Biochemist: The binder covers a mostly helical surface, with adjoining strands, on a GNAT family acetyltransferase from Coriobacteriia.

The target sequence is: MMWEYVRLEDDTQVSYSEVREDNTVKVVVERPRDWGFDTAECILPAFNWVSHEGFSEADLKELDDFVRNNDPLILRFAYEGGRVYA

The starting minibinder, 66 residues long, is: SDREELAIVAEEIKNLYEENISLIPEEVQETVEAFLEKFKKRPELLDLEPFKRLKRILIEAIKAGA

Folding the sequences together gives this model.
């Protein structure tokens, strides 16, 4: 299951999964384009970008900076989001 | 503005943390300390809504520990 972490001003959405059995969290970044979406996937806590489509190298560096500065909250939310009600 | 509100929420989190540290589980303490460090270094990489959620998490942790 994926939950929204934040939606940026350009409508880029950052989402996260629950904590998986191998103690990882999947972060998905989706940026809307006229004809579809740019997408990238990062695995925490390793910060391993396992796929990307449409993002330049400069874009990926900015996404990596973003995830590395937001990972404490993303990980906390992933831990609580799958087990917290109301 | 969102930047001004972010700074206000960050200060509120800091005050809640400092006033109630004995009631806060260690894992939440680690999260708050990491957030405050990230905010100090690169505040432009942080967004308002996640901080509002962190504040709610902190408040709930304090209530559970009281």
């Amino acid at each position: 299951m994926m939950w929204e972490y934040v939606r940026l001003e350009d409508d880029t959405q950052v989402s996260y999964s629950e904590v998986r059995e191998d103690n990882t969290v999947k972060v998905v970044v989706e940026r809307p384009r006229d004809w579809g979406f740019d997408t990238a996937e990062c695995i925490l806590p390793a910060f391993n970008w396992v796929s990307h489509e449409g993002f330049s190298e400069a874009d990926l560096k900015e996404l990596d900076d973003f995830v590395r500065n937001n990972d404490p909250l993303i990980l906390r939310f992933a831990y609580e989001g799958g087990r917290v009600y109301a | 503005s969102d930047r001004e509100e972010l700074a206000i929420v960050a200060e509120e989190i800091k005050n809640l943390y400092e006033e109630n540290i004995s009631l806060i589980p260690e894992e939440v303490q680690e999260t708050v300390e990491a957030f405050l460090e990230k905010f100090k270094k690169r505040p432009e990489l942080l967004d308002l809504e996640p901080f509002k959620r962190l504040k709610r998490i902190l408040i709930e942790a304090i209530k559970a520990g009281a």

How do they meet?

Structural biologist: Binder helix 2 lies against target Pro72 and Arg76, the following loop reaches target Asn69, Asn70 and Val6, and helix 3 covers target Leu73, Phe77 and Glu80. Every structure and change in binding here is computed, with none measured. Each step mutates the incumbent, the best design so far.

Biochemist: What does R53K do in helix 3?

Structural biologist: Predicted binding is much weaker. Binder Arg53 hydrogen-bonds to target Tyr16 and rests against Phe77, whereas the lysine variant cannot be placed reliably. Keeping the positive charge is apparently not enough.

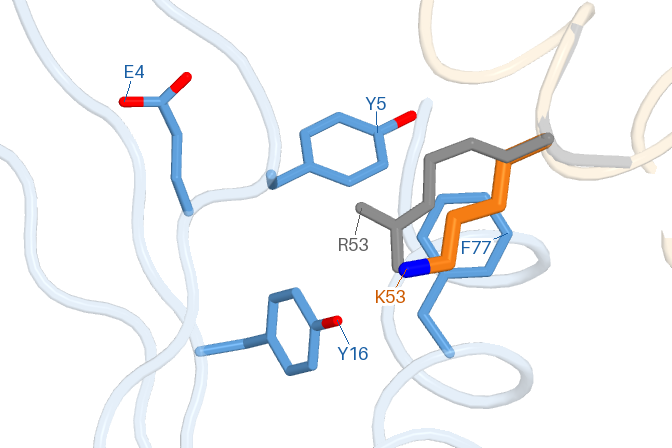
R53K overlaid on the earlier pose near target Tyr16 and Phe77, with the old side chain gray, the new one orange and target residues blue. In every panel, a dashed line is a polar contact in that particular model; only those that persist from model to model count as bonds in the text.

Biochemist: And T31Y, in helix 2?

Structural biologist: It makes predicted binding far weaker. Binder Thr31 sits against target Arg76, and with tyrosine no dependable complex emerges. The ring may be too large for that space.

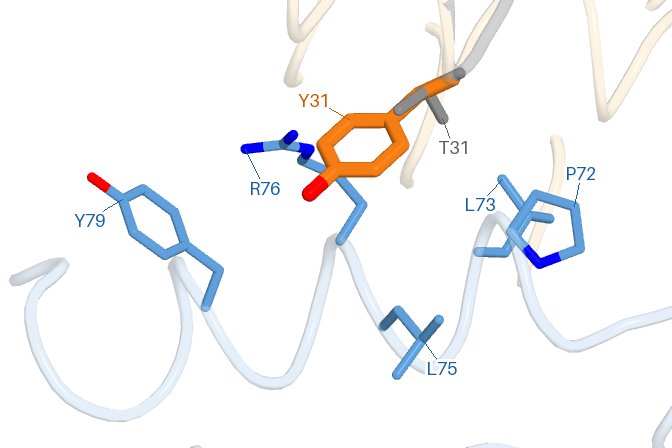
T31Y overlaid on the earlier pose near target Pro72, Leu73 and Arg76.

Biochemist: What about E27D+E37S, in the same helix?

Structural biologist: The pair gives much weaker predicted binding. Binder Glu27 only grazes target Arg76, and binder Glu37 has no lasting contact, so the contacts do not explain why the variant's placement becomes uncertain. Neither mutation can be blamed alone.

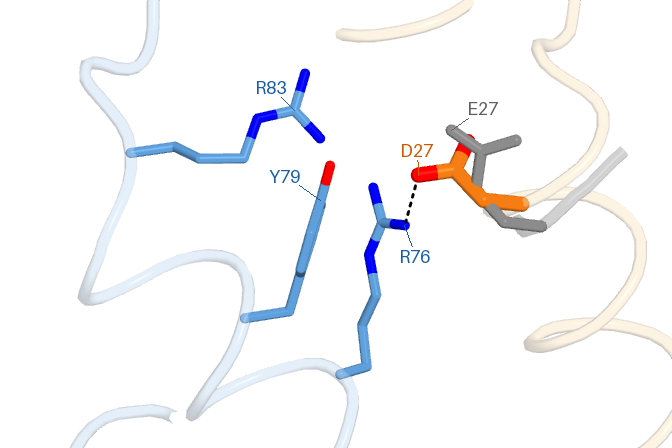
E27D near target Arg76, Tyr79 and Arg83.

Biochemist: How does A61K fare in helix 3?

Structural biologist: Predicted binding is far stronger, and this becomes the incumbent. Binder Ala61 makes no consistent contact, but lysine forms a salt bridge with target Glu80. Its length and positive charge probably let it engage an acid that alanine cannot reach.

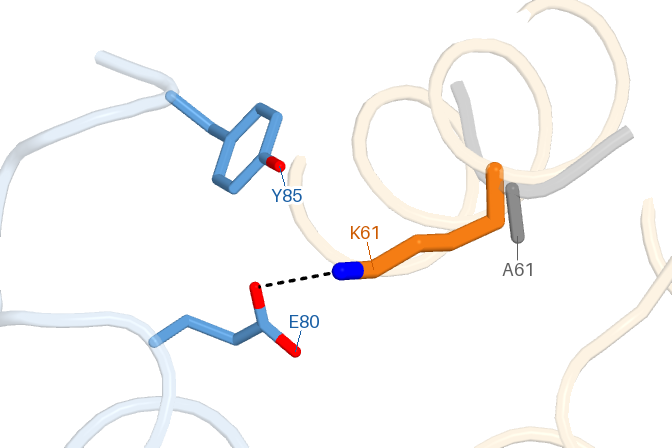
A61K near target Glu80 and Tyr85.

Biochemist: With Lys61 carried forward, what comes of P50F, also in helix 3?

Structural biologist: Much weaker predicted binding. Binder Pro50 nestles against target Tyr5, Val6 and Phe77, where strand meets helix. The phenylalanine variant has no trustworthy arrangement, suggesting that this junction suits a compact ring.

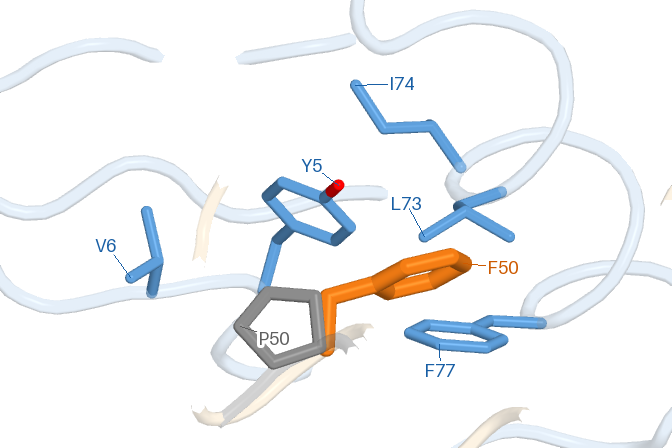
P50F overlaid on the earlier pose near target Tyr5, Val6 and Phe77.

Biochemist: And R42K, in the loop?

Structural biologist: Predicted binding comes out far weaker. Binder Arg42 brushes target Asn69, while lysine keeps no regular contact. So small a difference does not explain so large a loss.

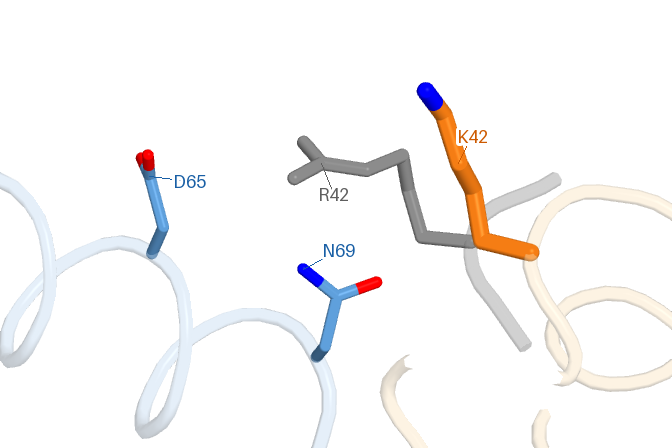
R42K near target Asp65 and Asn69.

Biochemist: What happens with I57A in helix 3?

Structural biologist: It leaves predicted binding much weaker. Binder Ile57 presses against target Phe77 and Glu80, whereas alanine just skims Glu80. The shorter side chain probably gives up useful hydrophobic cover over the aromatic ring.

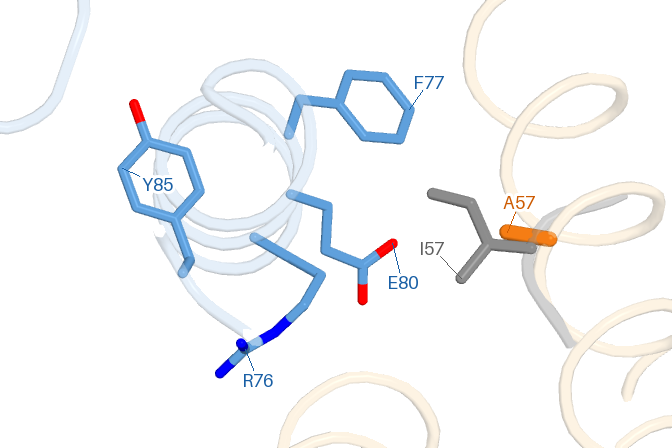
I57A near target Phe77 and Glu80.

Biochemist: What does P50Y give?

Structural biologist: Far weaker predicted binding. The fit of binder Pro50 against target Tyr5, Val6 and Phe77 gives way to an uncertain complex. Tyrosine fares like phenylalanine, consistent with too much bulk or the loss of proline's backbone constraint.

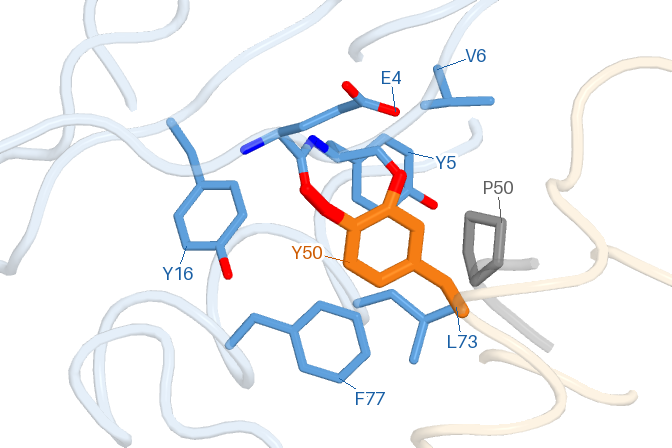
P50Y near target Tyr5, Val6 and Phe77.

Biochemist: How about K38R+R42P, in helix 2 and the loop?

Structural biologist: Together they make predicted binding much weaker, with no reliable placement. In the incumbent, binder Lys38 hydrogen-bonds to the backbone of target Arg68 and lies against Asn69 and Pro72, while binder Arg42 grazes target Asn69. A broader charged group might fit poorly, or proline might distort the loop; this step cannot separate them.

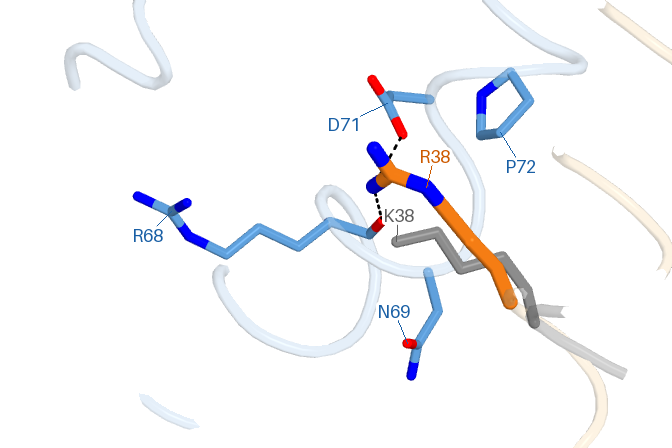
K38R near target Arg68, Asn69 and Pro72.

Biochemist: And T31S?

Structural biologist: Predicted binding is far weaker. Serine keeps the hydrogen bond and packing that binder Thr31 makes with target Arg76 in this incumbent. Binder Leu46 even gains contact with target Asn70, and binder Glu60 a salt bridge with target Arg83. Threonine's methyl group may matter, but the contacts do not show why.

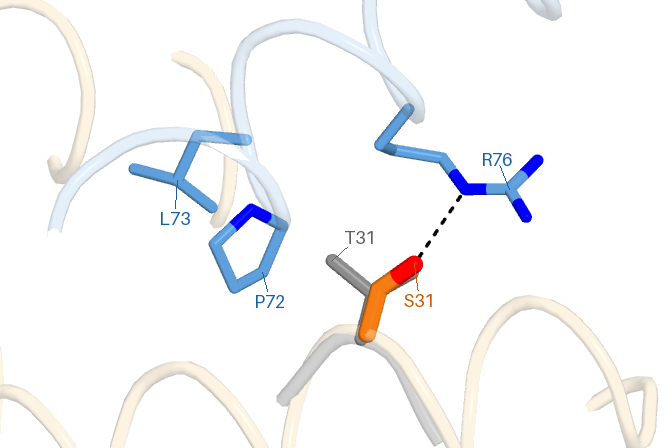
T31S near target Pro72, Leu73 and Arg76.

Biochemist: What does R42V do in the loop?

Structural biologist: It yields much weaker predicted binding. Valine, like arginine, hardly meets target Asn69, but the hydrogen bond from binder Lys38 moves from the backbone of target Arg68 to Asn69. Binder Arg42 may act indirectly, by supporting the local geometry.

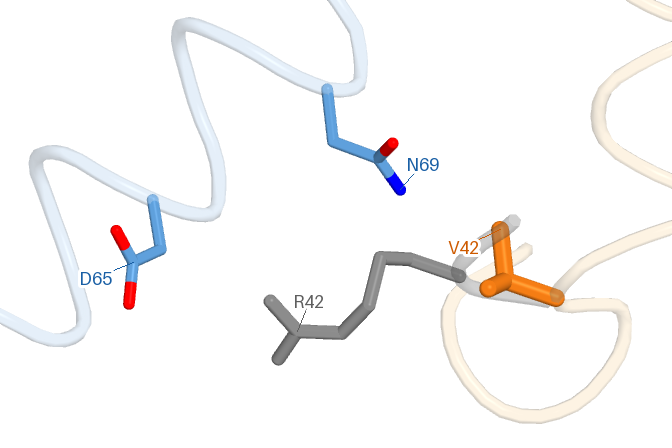
R42V near target Asp65 and Asn69.

Biochemist: How does K38S+I57L compare?

Structural biologist: Its predicted binding is far weaker. Binder Ser38 hydrogen-bonds to the backbone of target Asn69, replacing lysine's packing and its bond to Arg68. Binder Leu57 meets target Arg76, Glu80 and Val84 but misses Phe77. Binder Pro50 also leaves that ring, and binder Arg53 shifts from target Tyr16 to Tyr5. Uncovering Phe77 could be costly, though neither mutation is isolated.

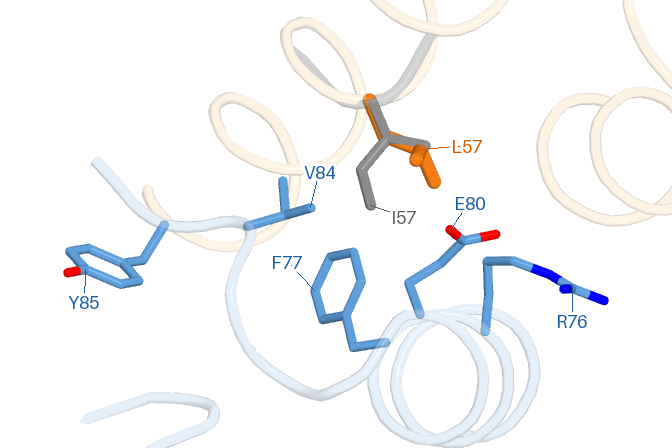
I57L near target Arg76, Phe77, Glu80 and Val84.

Biochemist: And R53L?

Structural biologist: Predicted binding becomes much weaker, and the variant has no settled position. Leucine could in principle lie against target Phe77, as binder Arg53 does, but it cannot hydrogen-bond to target Tyr16. Hydrophobicity alone seems insufficient here.

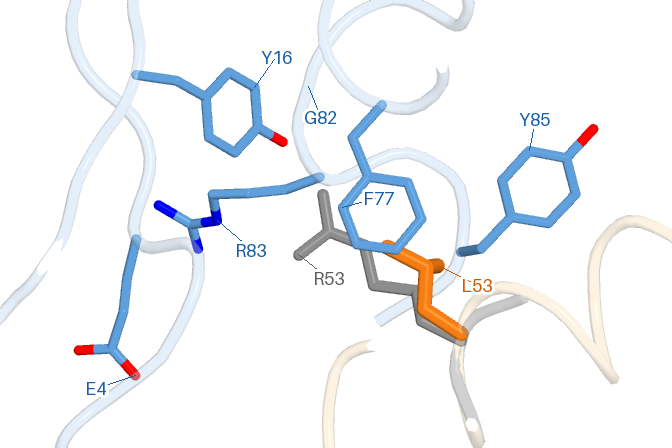
R53L overlaid on the earlier pose near target Tyr16 and Phe77.

Biochemist: What about L6A+E27D, in helices 1 and 2?

Structural biologist: Predicted binding is stronger, so both join Lys61 in the incumbent. Binder position 6 has no lasting target contact either way. Binder Glu27 simply leans on target Arg76, whereas Asp27 makes a salt bridge and a backbone hydrogen bond with it; binder Leu46 also gains contact with target Asn70. The shorter acid plausibly pairs better, but it is never tested alone, and it accompanies a large loss in E27D+E37S.

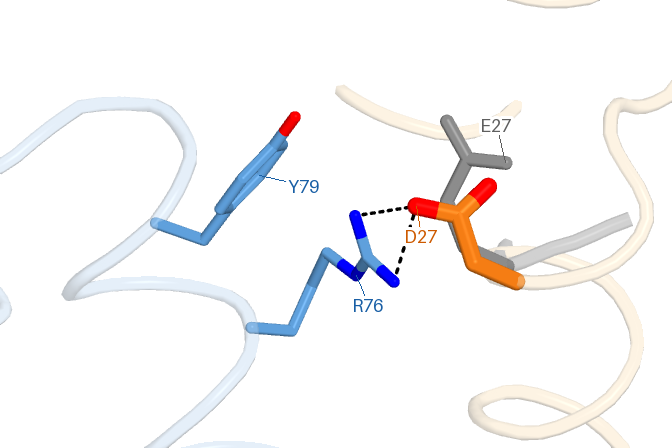
E27D near target Arg76 and Tyr79.

Biochemist: On that background, what does T31R+I57Y do?

Structural biologist: It gives far weaker predicted binding and no convincing complex. Binder Thr31 hydrogen-bonds to target Arg76, and binder Ile57 covers target Phe77 and Glu80. Arginine could bring charge repulsion and tyrosine could bring crowding, but their shares are unknown.

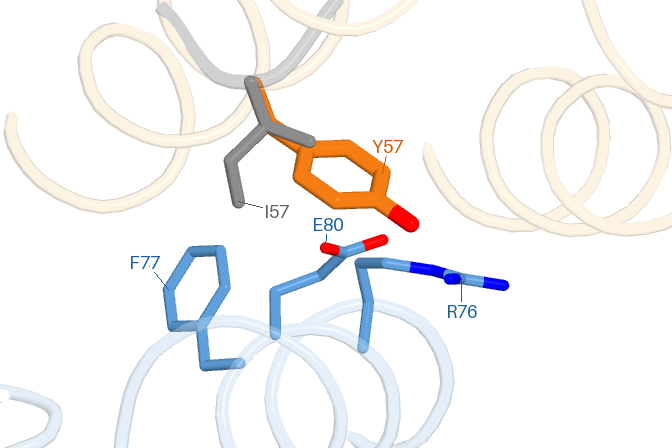
I57Y overlaid on the earlier pose near target Arg76, Phe77 and Glu80.

Biochemist: How does R53K fare in this incumbent?

Structural biologist: Predicted binding is weaker. Here binder Arg53 just rests on target Phe77; lysine keeps that, touches Tyr85 and hydrogen-bonds to Tyr16. Binder Lys38 gains a salt bridge with target Asp71, while binder Leu45 loses target Asp65. These contacts leave the preference for arginine unexplained, and a bond to Tyr16 is unlikely to be the whole reason.

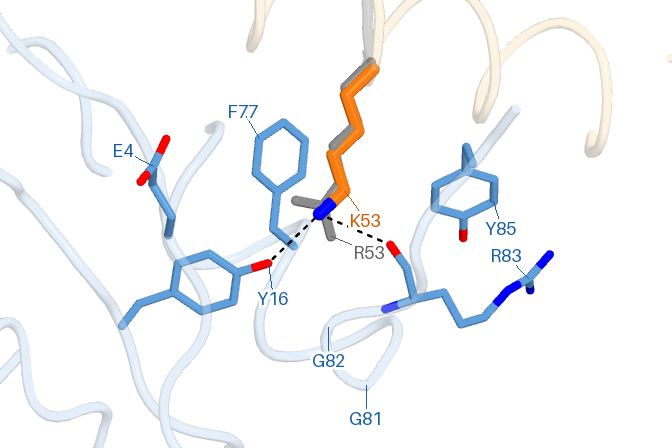
R53K near target Tyr16, Phe77 and Tyr85.

Biochemist: And L45Y, in the loop?

Structural biologist: Predicted binding is essentially unchanged, so the incumbent stays. Like binder Leu45, tyrosine lies against target Asp65 and Asn69 and bonds through its backbone to Asn70. It adds contact with target Phe66 and a hydrogen bond to Glu62, while binder Lys38 pairs with target Asp71. The cost of stripping water from polar groups may offset these gains.

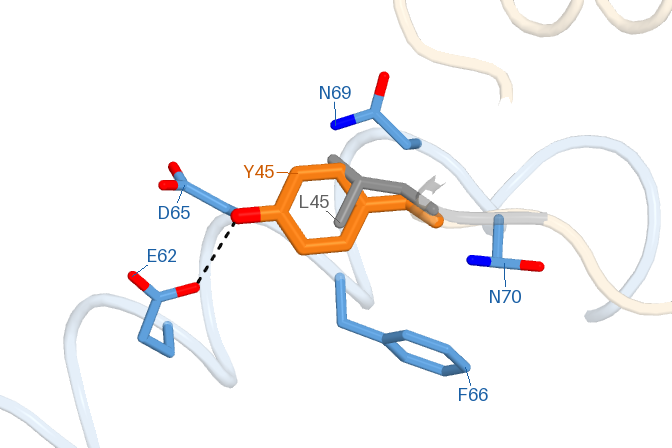
L45Y near target Glu62, Asp65, Phe66 and Asn69.

Biochemist: What comes of D47P, in the same loop?

Structural biologist: Stronger predicted binding, and the mutation is carried forward. Binder Asp47 touches target Val6, whereas proline touches both Val6 and Phe66, although binder Leu46 loses target Asn70. A nonpolar ring probably suits this hydrophobic patch better than a carboxylate, and may also stiffen the loop.

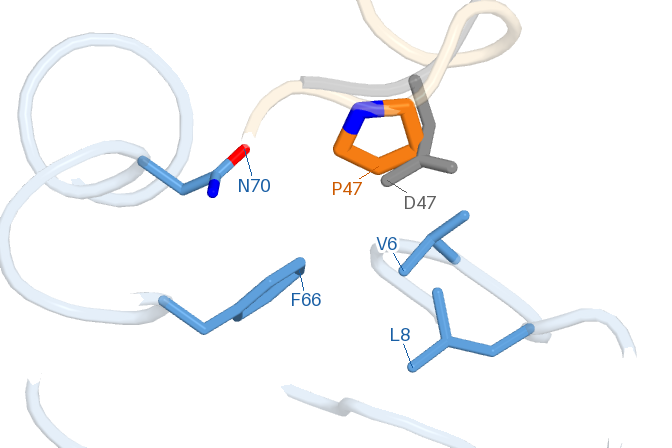
D47P near target Val6 and Phe66.

Biochemist: And L45I+I57K?

Structural biologist: Predicted binding turns much weaker. Binder Ile45 keeps leucine's contacts and adds target Phe66; binder Lys57 stays against target Phe77 and Glu80, forming a salt bridge with the latter. Binder Lys38 pairs with target Asp71, and binder Arg42 settles against target Asn69. However, binder Pro50 loses target Phe77, and binder Asp2 approaches the like charge of target Glu9. Those changes, or a charge beside the hydrophobic patch, may outweigh the gains, with neither mutation singled out.

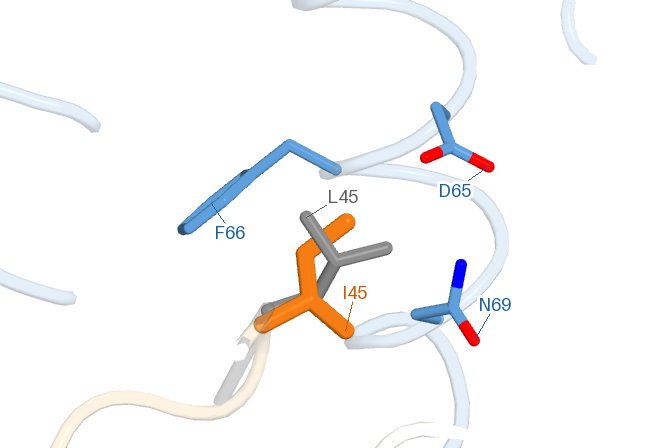
L45I near target Asp65, Phe66 and Asn69.

Biochemist: Which design ranks best overall?

Structural biologist: The one carrying L6A+E27D+D47P+A61K. Its predicted binding is far stronger than the start's, and its interface is modelled with confidence.

Its sequence is: SDREEAAIVAEEIKNLYEENISLIPEDVQETVEAFLEKFKKRPELLPLEPFKRLKRILIEKIKAGA

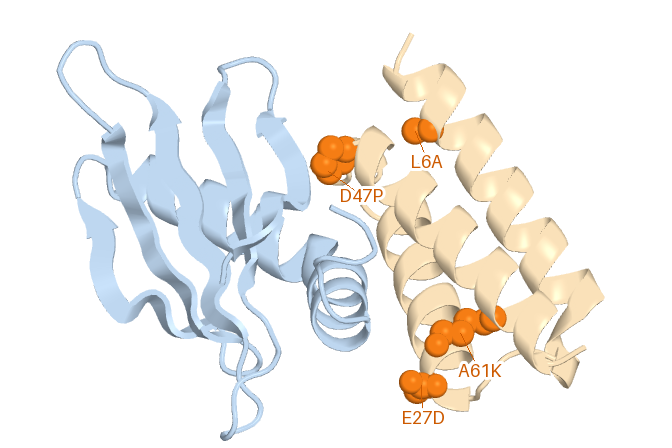
The whole final complex, with the target pale blue, the binder pale orange and side chains that differ from the start as orange spheres.

Biochemist: So what does this target want from a binder?

Structural biologist: The predictions favor a snug nonpolar center flanked by complementary charges. Binder Pro47 covers target Val6 and Phe66, binder Pro50 and Ile57 meet target Phe77, and binder Ala34, Phe35 and Leu54 cover target Pro72 and Leu73, though those three binder positions are never varied. At the edges, the clearest gain is lysine at binder position 61 facing target Glu80; aspartate at 27 facing target Arg76 is favored less certainly.

They also favor keeping binder Thr31 beside target Arg76, binder Lys38 on the backbone of target Arg68, and arginine at binder positions 42 and 53, while position 45 accepts leucine or tyrosine. They argue against aromatic bulk at 31 or 50, trimming Ile57, and assuming that a conservative swap is harmless or that an added contact means stronger predicted binding.